The starting design is an antibody Fv modelled against a Cupin 2 conserved barrel domain-containing protein from Chloroflexota.

Target: MAIRELPVAITHWQGSQHPSLSTIMGIMKNEGLRPYMWSTLPNHRYGIRTHNYDKTLFVIDGTLEIHLPDSNKIVHLRSGDRITIPASVRHMTVVGATGAKCVEASIQRTRRRQ

Starting design: VH: QVQLQESGPGLVKPSETLSLTCTVSGFSIDYEDLHWVRQAPGKGLEWLGVINGAGDAAYNTPFTSRLTISVDTSKNQFSLKLSSVTAADTAVYYCARDDPSQDLHWGQGTLVTVSS VL: EIVLTQSPDFQSVTPKEKVTITCRASQSVYMNLHWYQQKPDQSPKLLIKHADELASGIPSRFSGSGSGTDFTLTINSLEAEDAATYYCQQFLSRPRTFGQGTKLEIK

Modelled complex:
């Protein structure tokens, strides 16, 4: 029996113009996140990984595929699209043929006063 | 653990081609960005370029005509060739890999001296 | 290309003192900045990633702060082993660039 992974959240860009880097950085900063940008060469493949936090990511330029092996799904992202991948979700990222620029930040699942 | 080790000749004559190989162990280079960075004696760090496992590369602007970075995934190696070298190319050459967080993990470096 | 300018170039310090090193970018790099430590004849070692996140295995006396164009590396209560050259590095755009370095020596 296949074990279904936790769902990912996908939001598509609703604006009539593709978002700029500064716009996306502003959106994520207004949410209280600490975003950073990454860009990479065409066709780059990041191996399967997990993280102990929720990861949220906007595509600002190019395309990305997020492969979710435990649910056997592939999510396709383009400029303006956002994905949030919960902690412990296995995923592999494939960069499209034109490369990608993305803005990423962590969201801590547990907020404790220590 | 992941190791990166540079290898190649330590002495290169002016106008010749500098060739270095980086051997990676403990991880497959198919899933990494692979970088070359150099440091002239007593000077700062200079990024040369990056390649991925598919062979797509980008180079720092001053080096686009002289620098080739290549990858051999079957040997888990990537390499650097810098043509037409001068004394200004004398440096310690580092290979490095990074992950999606853009952290560089560095080799030990190898000194290449360009001298007659 | 984004130029990073560090200050100071050199500082002679006494153990247990607080040390502050700055890095100024020629344009905003947001949080896309790392700090590295390099000891003589060694490769650089990552200290701080994303401007303010302590790298794995790095002592808590190291911290980073700032965003945009102005960044600070702080060593709270310097130890003798911290004598090294420190570099900031931006990874917002290619080419990736480094600051010119700050050398710390122990008095």
């Amino acid at each position: 029996m296949a074990i279904r992974e936790l769902p990912v959240a996908i939001t598509h860009w609703q604006g009539s113009q593709h978002p700029s880097l500064s716009t996306i950085m502003g959106i994520m900063k207004n949410e209280g996140l600490r975003p950073y940008m990454w860009s990479t060469l065409p066709n780059h493949r990041y191996g399967i990984r997990t993280h102990n936090y929720d990861k949220t990511l906007f595509v600002i330029d190019g395309t990305l595929e997020i492969h979710l092996p435990d649910s056997n799904k592939i999510v396709h992202l383009r400029s303006g699209d956002r994905i949030t991948i919960p902690a412990s979700v296995r995923h592999m990222t494939v960069v499209g043929a034109t490369g990608a620029k993305c803005v990423e930040a962590s969201i801590q699942r547990t907020r404790r006063r220590q | 653990q992941v190791q990166l080790q540079e290898s190649g000749p330590g002495l290169v004559k002016p106008s010749e081609t500098l060739s270095l190989t980086c051997t990676v162990s403990g991880f497959s280079i198919d899933y990494e960005d692979l970088h070359w960075v150099r440091q002239a004696p007593g000077k700062g760090l200079e990024w040369l370029g990056v390649i991925n496992g598919a062979g797509d590369a980008a180079y720092n602007t001053p080096f686009t005509s002289r620098l080739t970075i290549s990858v051999d995934t079957s040997k888990n190696q990537f390499s650097l060739k810098l043509s037409s070298v001068t004394a200004a190319d004398t440096a310690v050459y580092y290979c490095a890999r990074d992950d999606p967080s853009q952290d560089l993990h560095w080799g030990q470096g190898t000194l290449v001296t360009v001298s007659s | 290309e984004i130029v990073l300018t560090q200050s100071p170039d050199f500082q002679s310090v006494t153990p247990k003192e607080k040390v502050t090193i700055t890095c100024r970018a020629s344009q905003s790099v947001y949080m896309n900045l790392h700090w590295y430590q390099q000891k003589p004849d060694q490769s650089p070692k990552l200290l701080i990633k994303h401007a303010d996140e302590l790298a794995s295995g790095i002592p808590s006396r190291f911290s980073g702060s700032g965003s945009g164009t102005d960044f600070t590396l702080t060593i709270n209560s310097l130890e003798a082993e911290d004598a090294a050259t420190y570099y900031c590095q931006q990874f917002l755009s290619r080419p990736r660039t480094f600051g010119q370095g700050t050398k710390l020596e122990i008095k």

Every structure and outcome here is a computational prediction, not a measurement. Numbering is sequential along each chain.

The antibody sits mainly across the target's strands and neighbouring loops. Light-chain N32, H50, F91 and L92 gather around target Y36 and M37, flanked by light-chain Y30 on a helix and light-chain D52 on target R34. The heavy-chain loops cover much of the stretch from target W38 to R49. Each candidate is compared with the parent, the best design so far.

## Light-chain N32Y

Q: Does light-chain N32Y strengthen binding to the target?

A: No, predicted binding gets far weaker. The asparagine packs against target Y36 and M37 and hydrogen-bonds to the M37 backbone. With tyrosine, the antibody cannot be placed reliably. A small amide probably suits this strand better than a bulky ring.

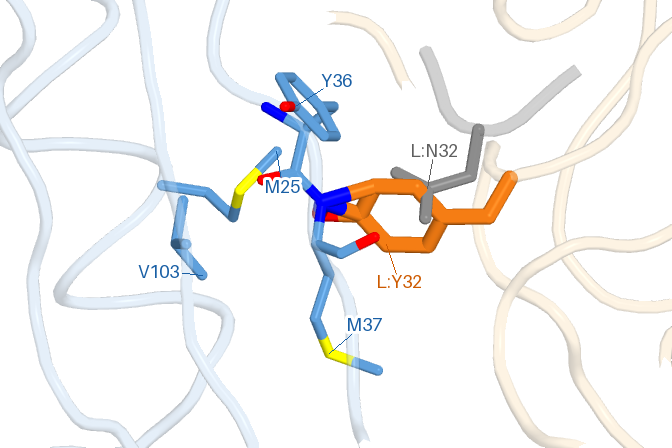
Light-chain N32Y near target M25, Y36 and M37, with the old side chain gray, the new one orange and target residues blue. Here and below, any dashes link polar atoms that lie close in one sampled model; the text follows the consensus of the predictions, so the two can differ.

## Light-chain R94W

Q: True or false: the light-chain R94W candidate binds less tightly than the parent.

A: True, it is predicted to bind far less tightly. The arginine only grazes target S39 and L41, yet tryptophan leaves no dependable binding arrangement. Such slight contacts do not explain the loss.

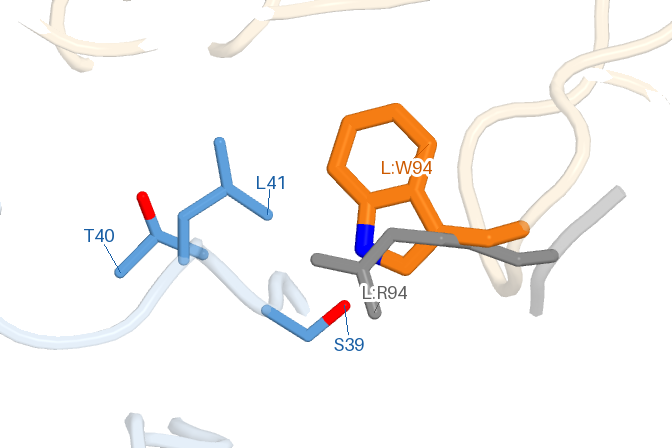
Light-chain R94W beside target S39, T40 and L41.

## Light-chain H50Y

Q: Compared with the parent, has light-chain H50Y improved binding?

A: No, computed binding has declined sharply. The histidine rests against target Y36, whereas the tyrosine candidate's placement is uncertain. There may be room here only for the smaller ring.

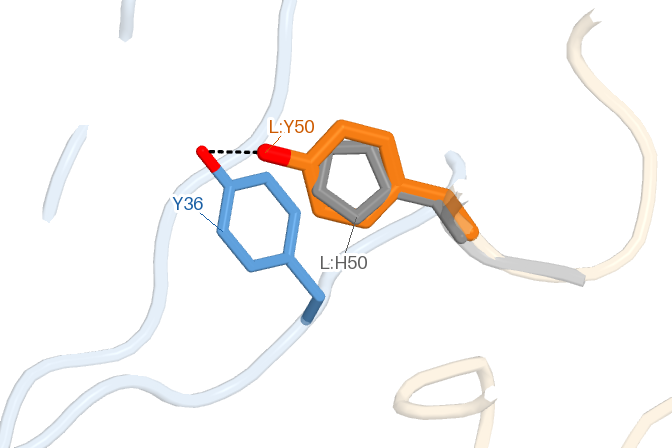
Light-chain H50Y beside target Y36.

## Heavy-chain P100I + light-chain L92F

Q: Does heavy-chain P100I + light-chain L92F impair binding?

A: Yes, modelled binding is impaired. The proline lies against target Y46 and R49, while isoleucine meets W38 and Y46. Phenylalanine keeps the leucine's contact with target M37 and also reaches L21. The new hydrophobic contacts bring no net benefit, and neither edit can be blamed alone.

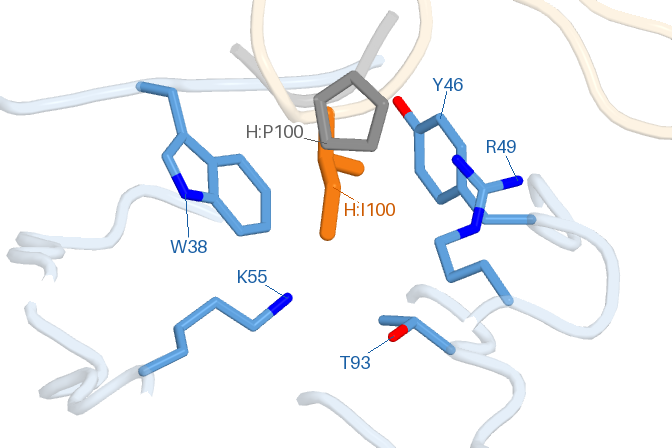
Heavy-chain P100I among target W38, Y46 and R49.

## Heavy-chain D56G + light-chain L92I

Q: Does heavy-chain D56G + light-chain L92I reduce the antibody's hold?

A: No, the predicted hold is about the same, so the parent stays. Glycine gives up the aspartate's packing against target P42 and only brushes L41, which loses its contact with heavy-chain V50. Isoleucine, like leucine, offers target M37 a hydrophobic partner.

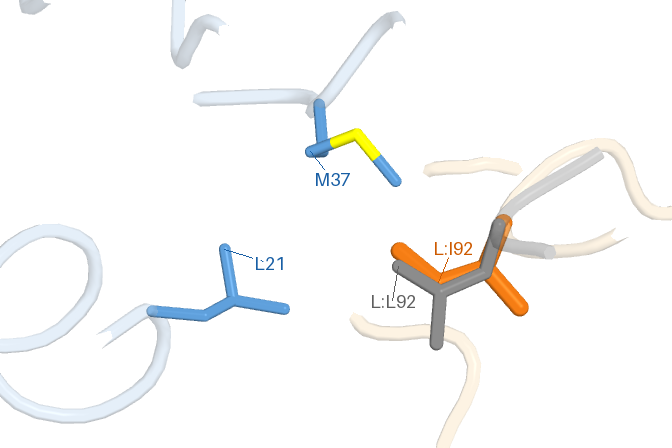
Light-chain L92I near target L21 and M37.

## Light-chain R94T

Q: Is light-chain R94T likely to hurt the interaction?

A: Yes, it is expected to hurt badly. The arginine's faint contact with target S39 and L41 gives way to an uncertain complex. Threonine is small, so excess bulk seems an insufficient explanation for this position's sensitivity.

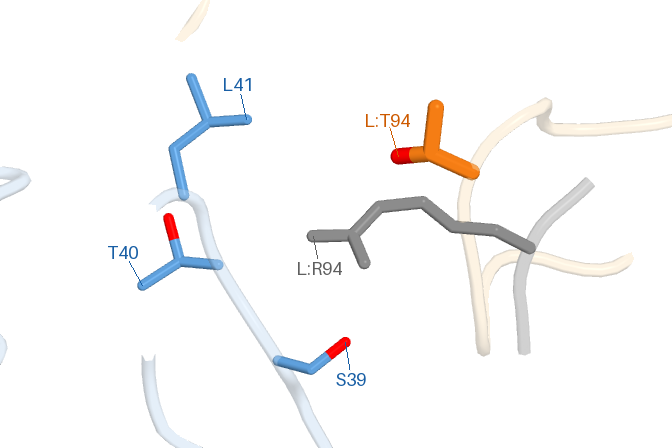
Light-chain R94T with target S39, T40 and L41.

## Heavy-chain V50K + A58V

Q: Does heavy-chain V50K + A58V strengthen binding?

A: No, predicted binding gets much weaker. In the parent, the valine packs against target L41 and the alanine skims it, but the candidate has no trustworthy placement. Burying lysine's charge beside a leucine could be costly, although the two edits are not tested separately.

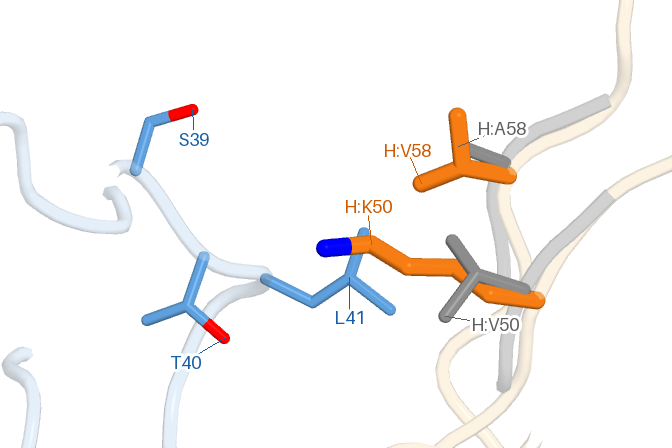
Heavy-chain V50K + A58V laid onto the parent's pose, near target S39, T40 and L41.

## Light-chain R94Y

Q: True or false: the light-chain R94Y candidate binds less tightly than the parent.

A: True, modelled binding is far looser. With tyrosine replacing the arginine near target S39 and L41, no clear docking emerges. A ring with a polar tip is apparently no substitute.

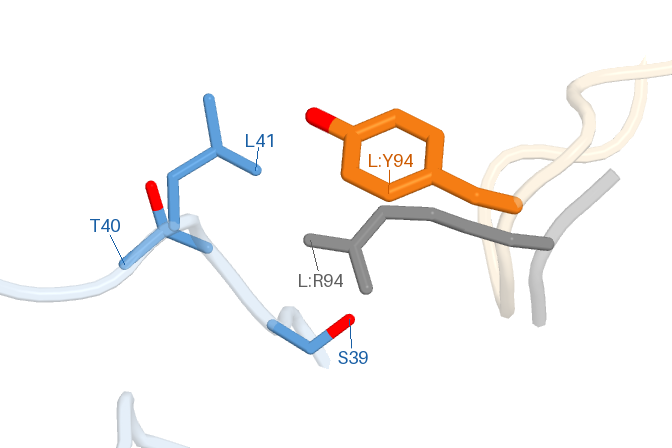
Light-chain R94Y near target S39, T40 and L41.

## Light-chain D52W

Q: Has light-chain D52W improved on the parent's binding?

A: No, computed binding has declined. The aspartate forms a salt bridge with target R34. Tryptophan lies against that arginine instead, and light-chain M31 gains contact with target Y36. The added packing seems not to repay the lost charge pairing.

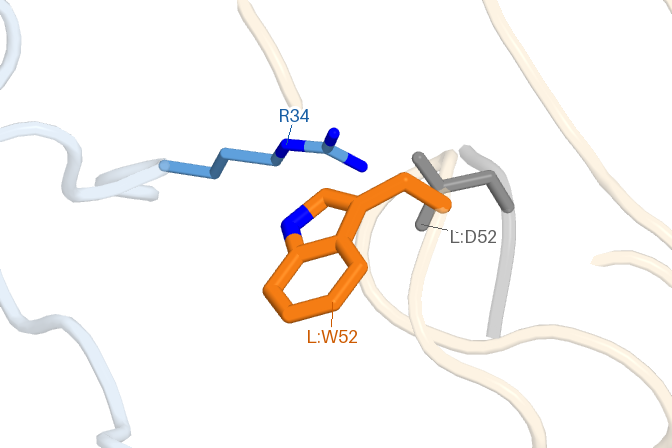
Light-chain D52W beside target R34.

## Light-chain R94H

Q: Does light-chain R94H impair binding?

A: Yes, predicted binding is severely impaired, and the antibody's position is unresolved. Histidine, like the other replacements, lacks arginine's long, reliably positive side chain. Reach or charge may matter, though the marginal contacts with target S39 and L41 cannot tell us why.

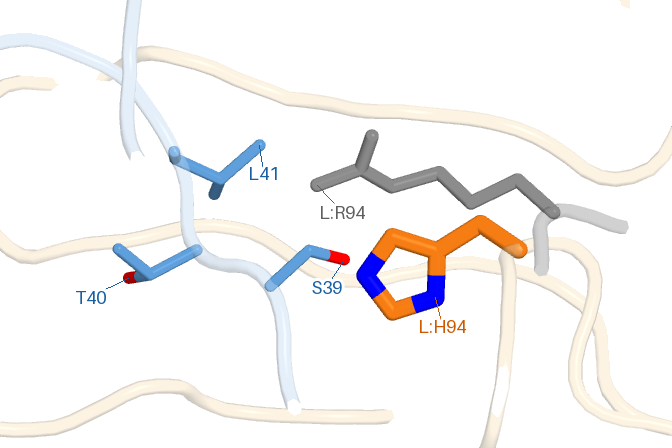
Light-chain R94H alongside target S39, T40 and L41.

## Heavy-chain E32Y

Q: Does heavy-chain E32Y reduce how well the antibody holds on?

A: No, the predicted hold becomes far firmer, and this candidate becomes the parent. Glutamate and tyrosine both just brush target H44, while heavy-chain P100 loses its packing against target Y46. The contacts do not explain the gain. Removing a charge or supporting the antibody's loop are possibilities.

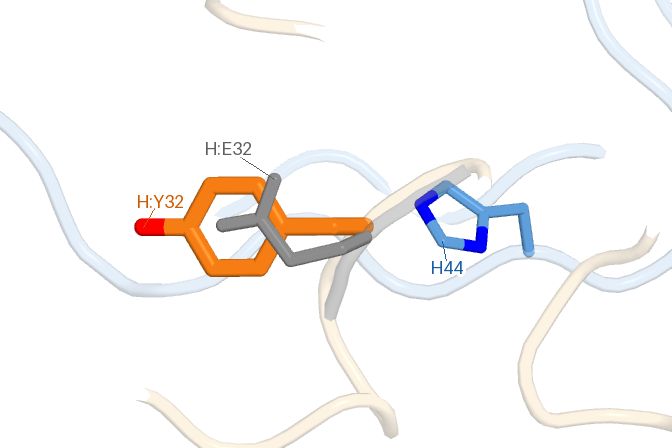
Heavy-chain E32Y near target H44.

## Heavy-chain D56N

Q: Is heavy-chain D56N likely to hurt the interaction?

A: No, it is predicted to help, and it joins heavy-chain E32Y in the parent. Asparagine keeps the aspartate's packing against target P42 and adds a hydrogen bond to its backbone. An amide can donate to a backbone carbonyl where a carboxylate cannot, which plausibly explains the gain. Meanwhile, heavy-chain D33 loses its hydrogen bond to target T40.

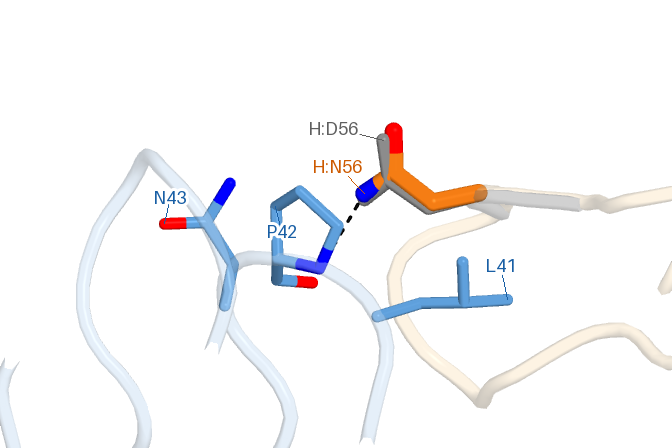
Heavy-chain D56N beside target L41, P42 and N43.

## Heavy-chain N56Y

Q: Does heavy-chain N56Y strengthen binding?

A: No, modelled binding stays about the same, and the parent keeps asparagine. Tyrosine forfeits the hydrogen bond to target P42 but spreads over L41, P42 and N43. Broader packing may offset the missing bond.

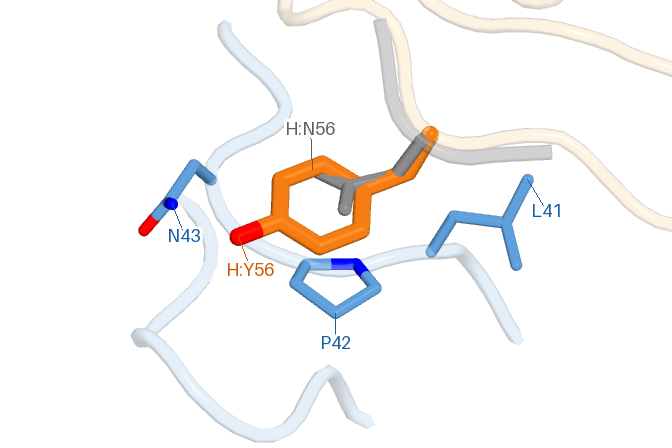
Heavy-chain N56Y with target L41, P42 and N43.

## Heavy-chain Y31K + N52Q

Q: True or false: heavy-chain Y31K + N52Q binds less tightly than the parent.

A: True, computed binding is far weaker. The tyrosine covers target R45 and G47 and makes a backbone hydrogen bond with H44. Lysine keeps only G47 and makes a backbone bond with target R49. Glutamine stays against target H44 and adds L41, but trades the asparagine's bond to the P42 backbone for one to T40.

Heavy-chain A54 and N56 also lose their packing against target N43 and P42, respectively. The fit around that turn appears disturbed, though either edit could be responsible.

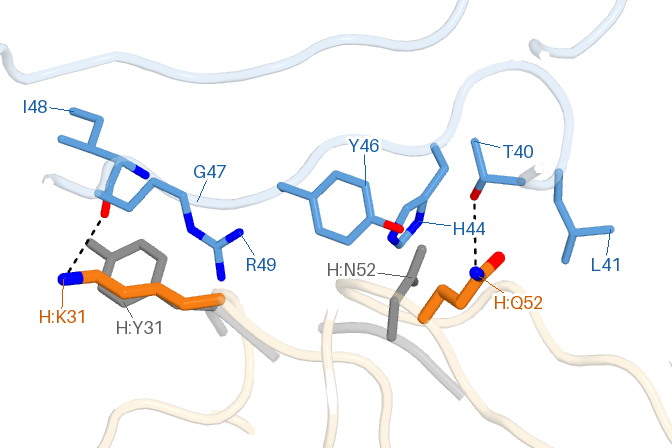
Heavy-chain Y31K + N52Q, with the parent laid onto the new pose, near target T40, H44, G47 and R49.

## Heavy-chain N52W + S101K

Q: Compared with the parent, has heavy-chain N52W + S101K improved binding?

A: No, predicted binding has declined steeply. Tryptophan retains the asparagine's backbone bond to target P42 and contact with H44, adding packing against L41 and P42. The serine scarcely meets target R49, whereas lysine reaches W38 and hydrogen-bonds to T93, but sits near the positive target K55.

Elsewhere, some contacts appear, but heavy-chain Y31 and N56 lose their hydrogen bonds to target H44 and P42. Charge repulsion and a shifted fit may both contribute.

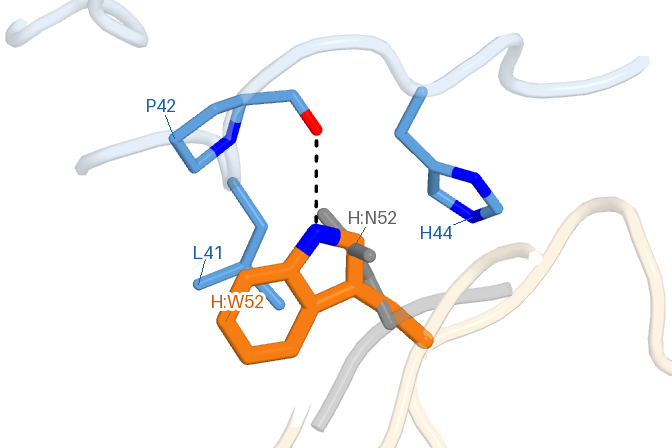
Heavy-chain N52W beside target L41, P42 and H44.

## Heavy-chain D33S + P100I

Q: Does heavy-chain D33S + P100I impair binding?

A: No, it improves predicted binding, and both edits are kept. The aspartate lightly touches target T40, H44 and Y46, and serine only H44. Isoleucine preserves the packing that proline makes in this parent against target W38 and Y46, but drops a backbone hydrogen bond to Y36. Heavy-chain Y31 also loses its bond to target H44.

These contacts leave the gain unexplained. Heavy-chain P100I also appears in an earlier losing pair, so it cannot take the credit alone.

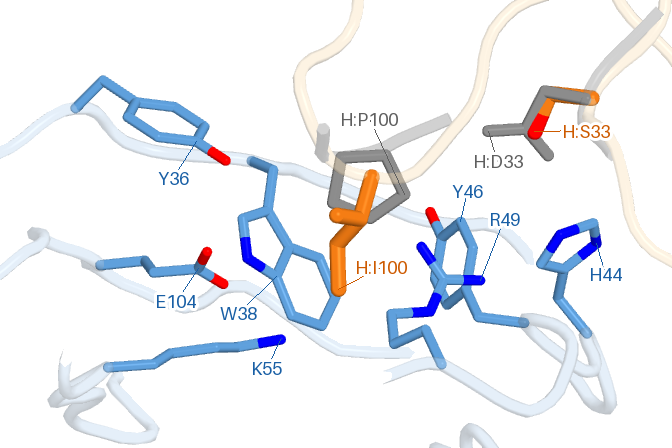
Heavy-chain D33S + P100I among target Y36, W38, H44 and Y46.

## What the predictions favor

The best design carries heavy-chain E32Y + D33S + D56N + P100I and is predicted to bind far better than the start, with a confidently modelled interface.

Final design: VH: QVQLQESGPGLVKPSETLSLTCTVSGFSIDYYSLHWVRQAPGKGLEWLGVINGAGNAAYNTPFTSRLTISVDTSKNQFSLKLSSVTAADTAVYYCARDDISQDLHWGQGTLVTVSS VL: EIVLTQSPDFQSVTPKEKVTITCRASQSVYMNLHWYQQKPDQSPKLLIKHADELASGIPSRFSGSGSGTDFTLTINSLEAEDAATYYCQQFLSRPRTFGQGTKLEIK

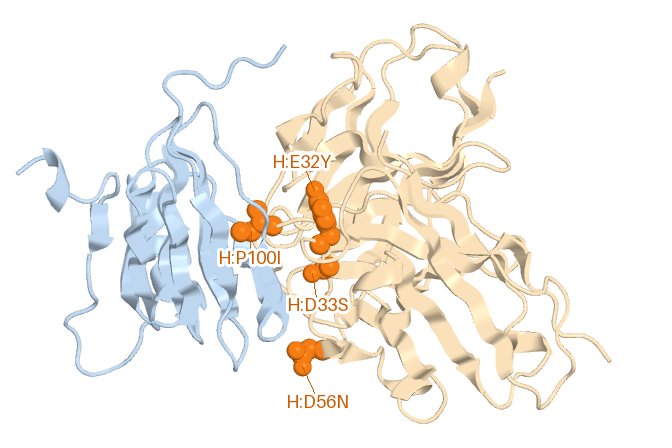
The whole final complex, with the target pale blue, the antibody pale orange and side chains that differ from the start as orange spheres.

The predictions favor small amides that bond to the target's backbone: light-chain N32 at M37, and heavy-chain N52 and N56 at P42, although tyrosine does about as well at heavy-chain 56. Rings and hydrophobic side chains supply much of the packing, with light-chain Y30 on target L21 and M25, light-chain H50 and F91 on Y36, light-chain L92 on M37, heavy-chain Y31 on R45 and G47, and heavy-chain I100 on W38 and Y46. Acidic side chains meet the target's arginines: light-chain D52 pairs with R34, heavy-chain D30 with R45, and heavy-chain D99 with R49.

The predictions also favor tyrosine at heavy-chain 32 and arginine at light-chain 94, despite their scant contact with the target. They argue against tyrosine at light-chain 32 or 50 and against trading the salt bridge to target R34 for bulk. More tentatively, since the evidence comes from paired edits, they discourage enlarging heavy-chain N52 or placing lysine near target L41 or K55.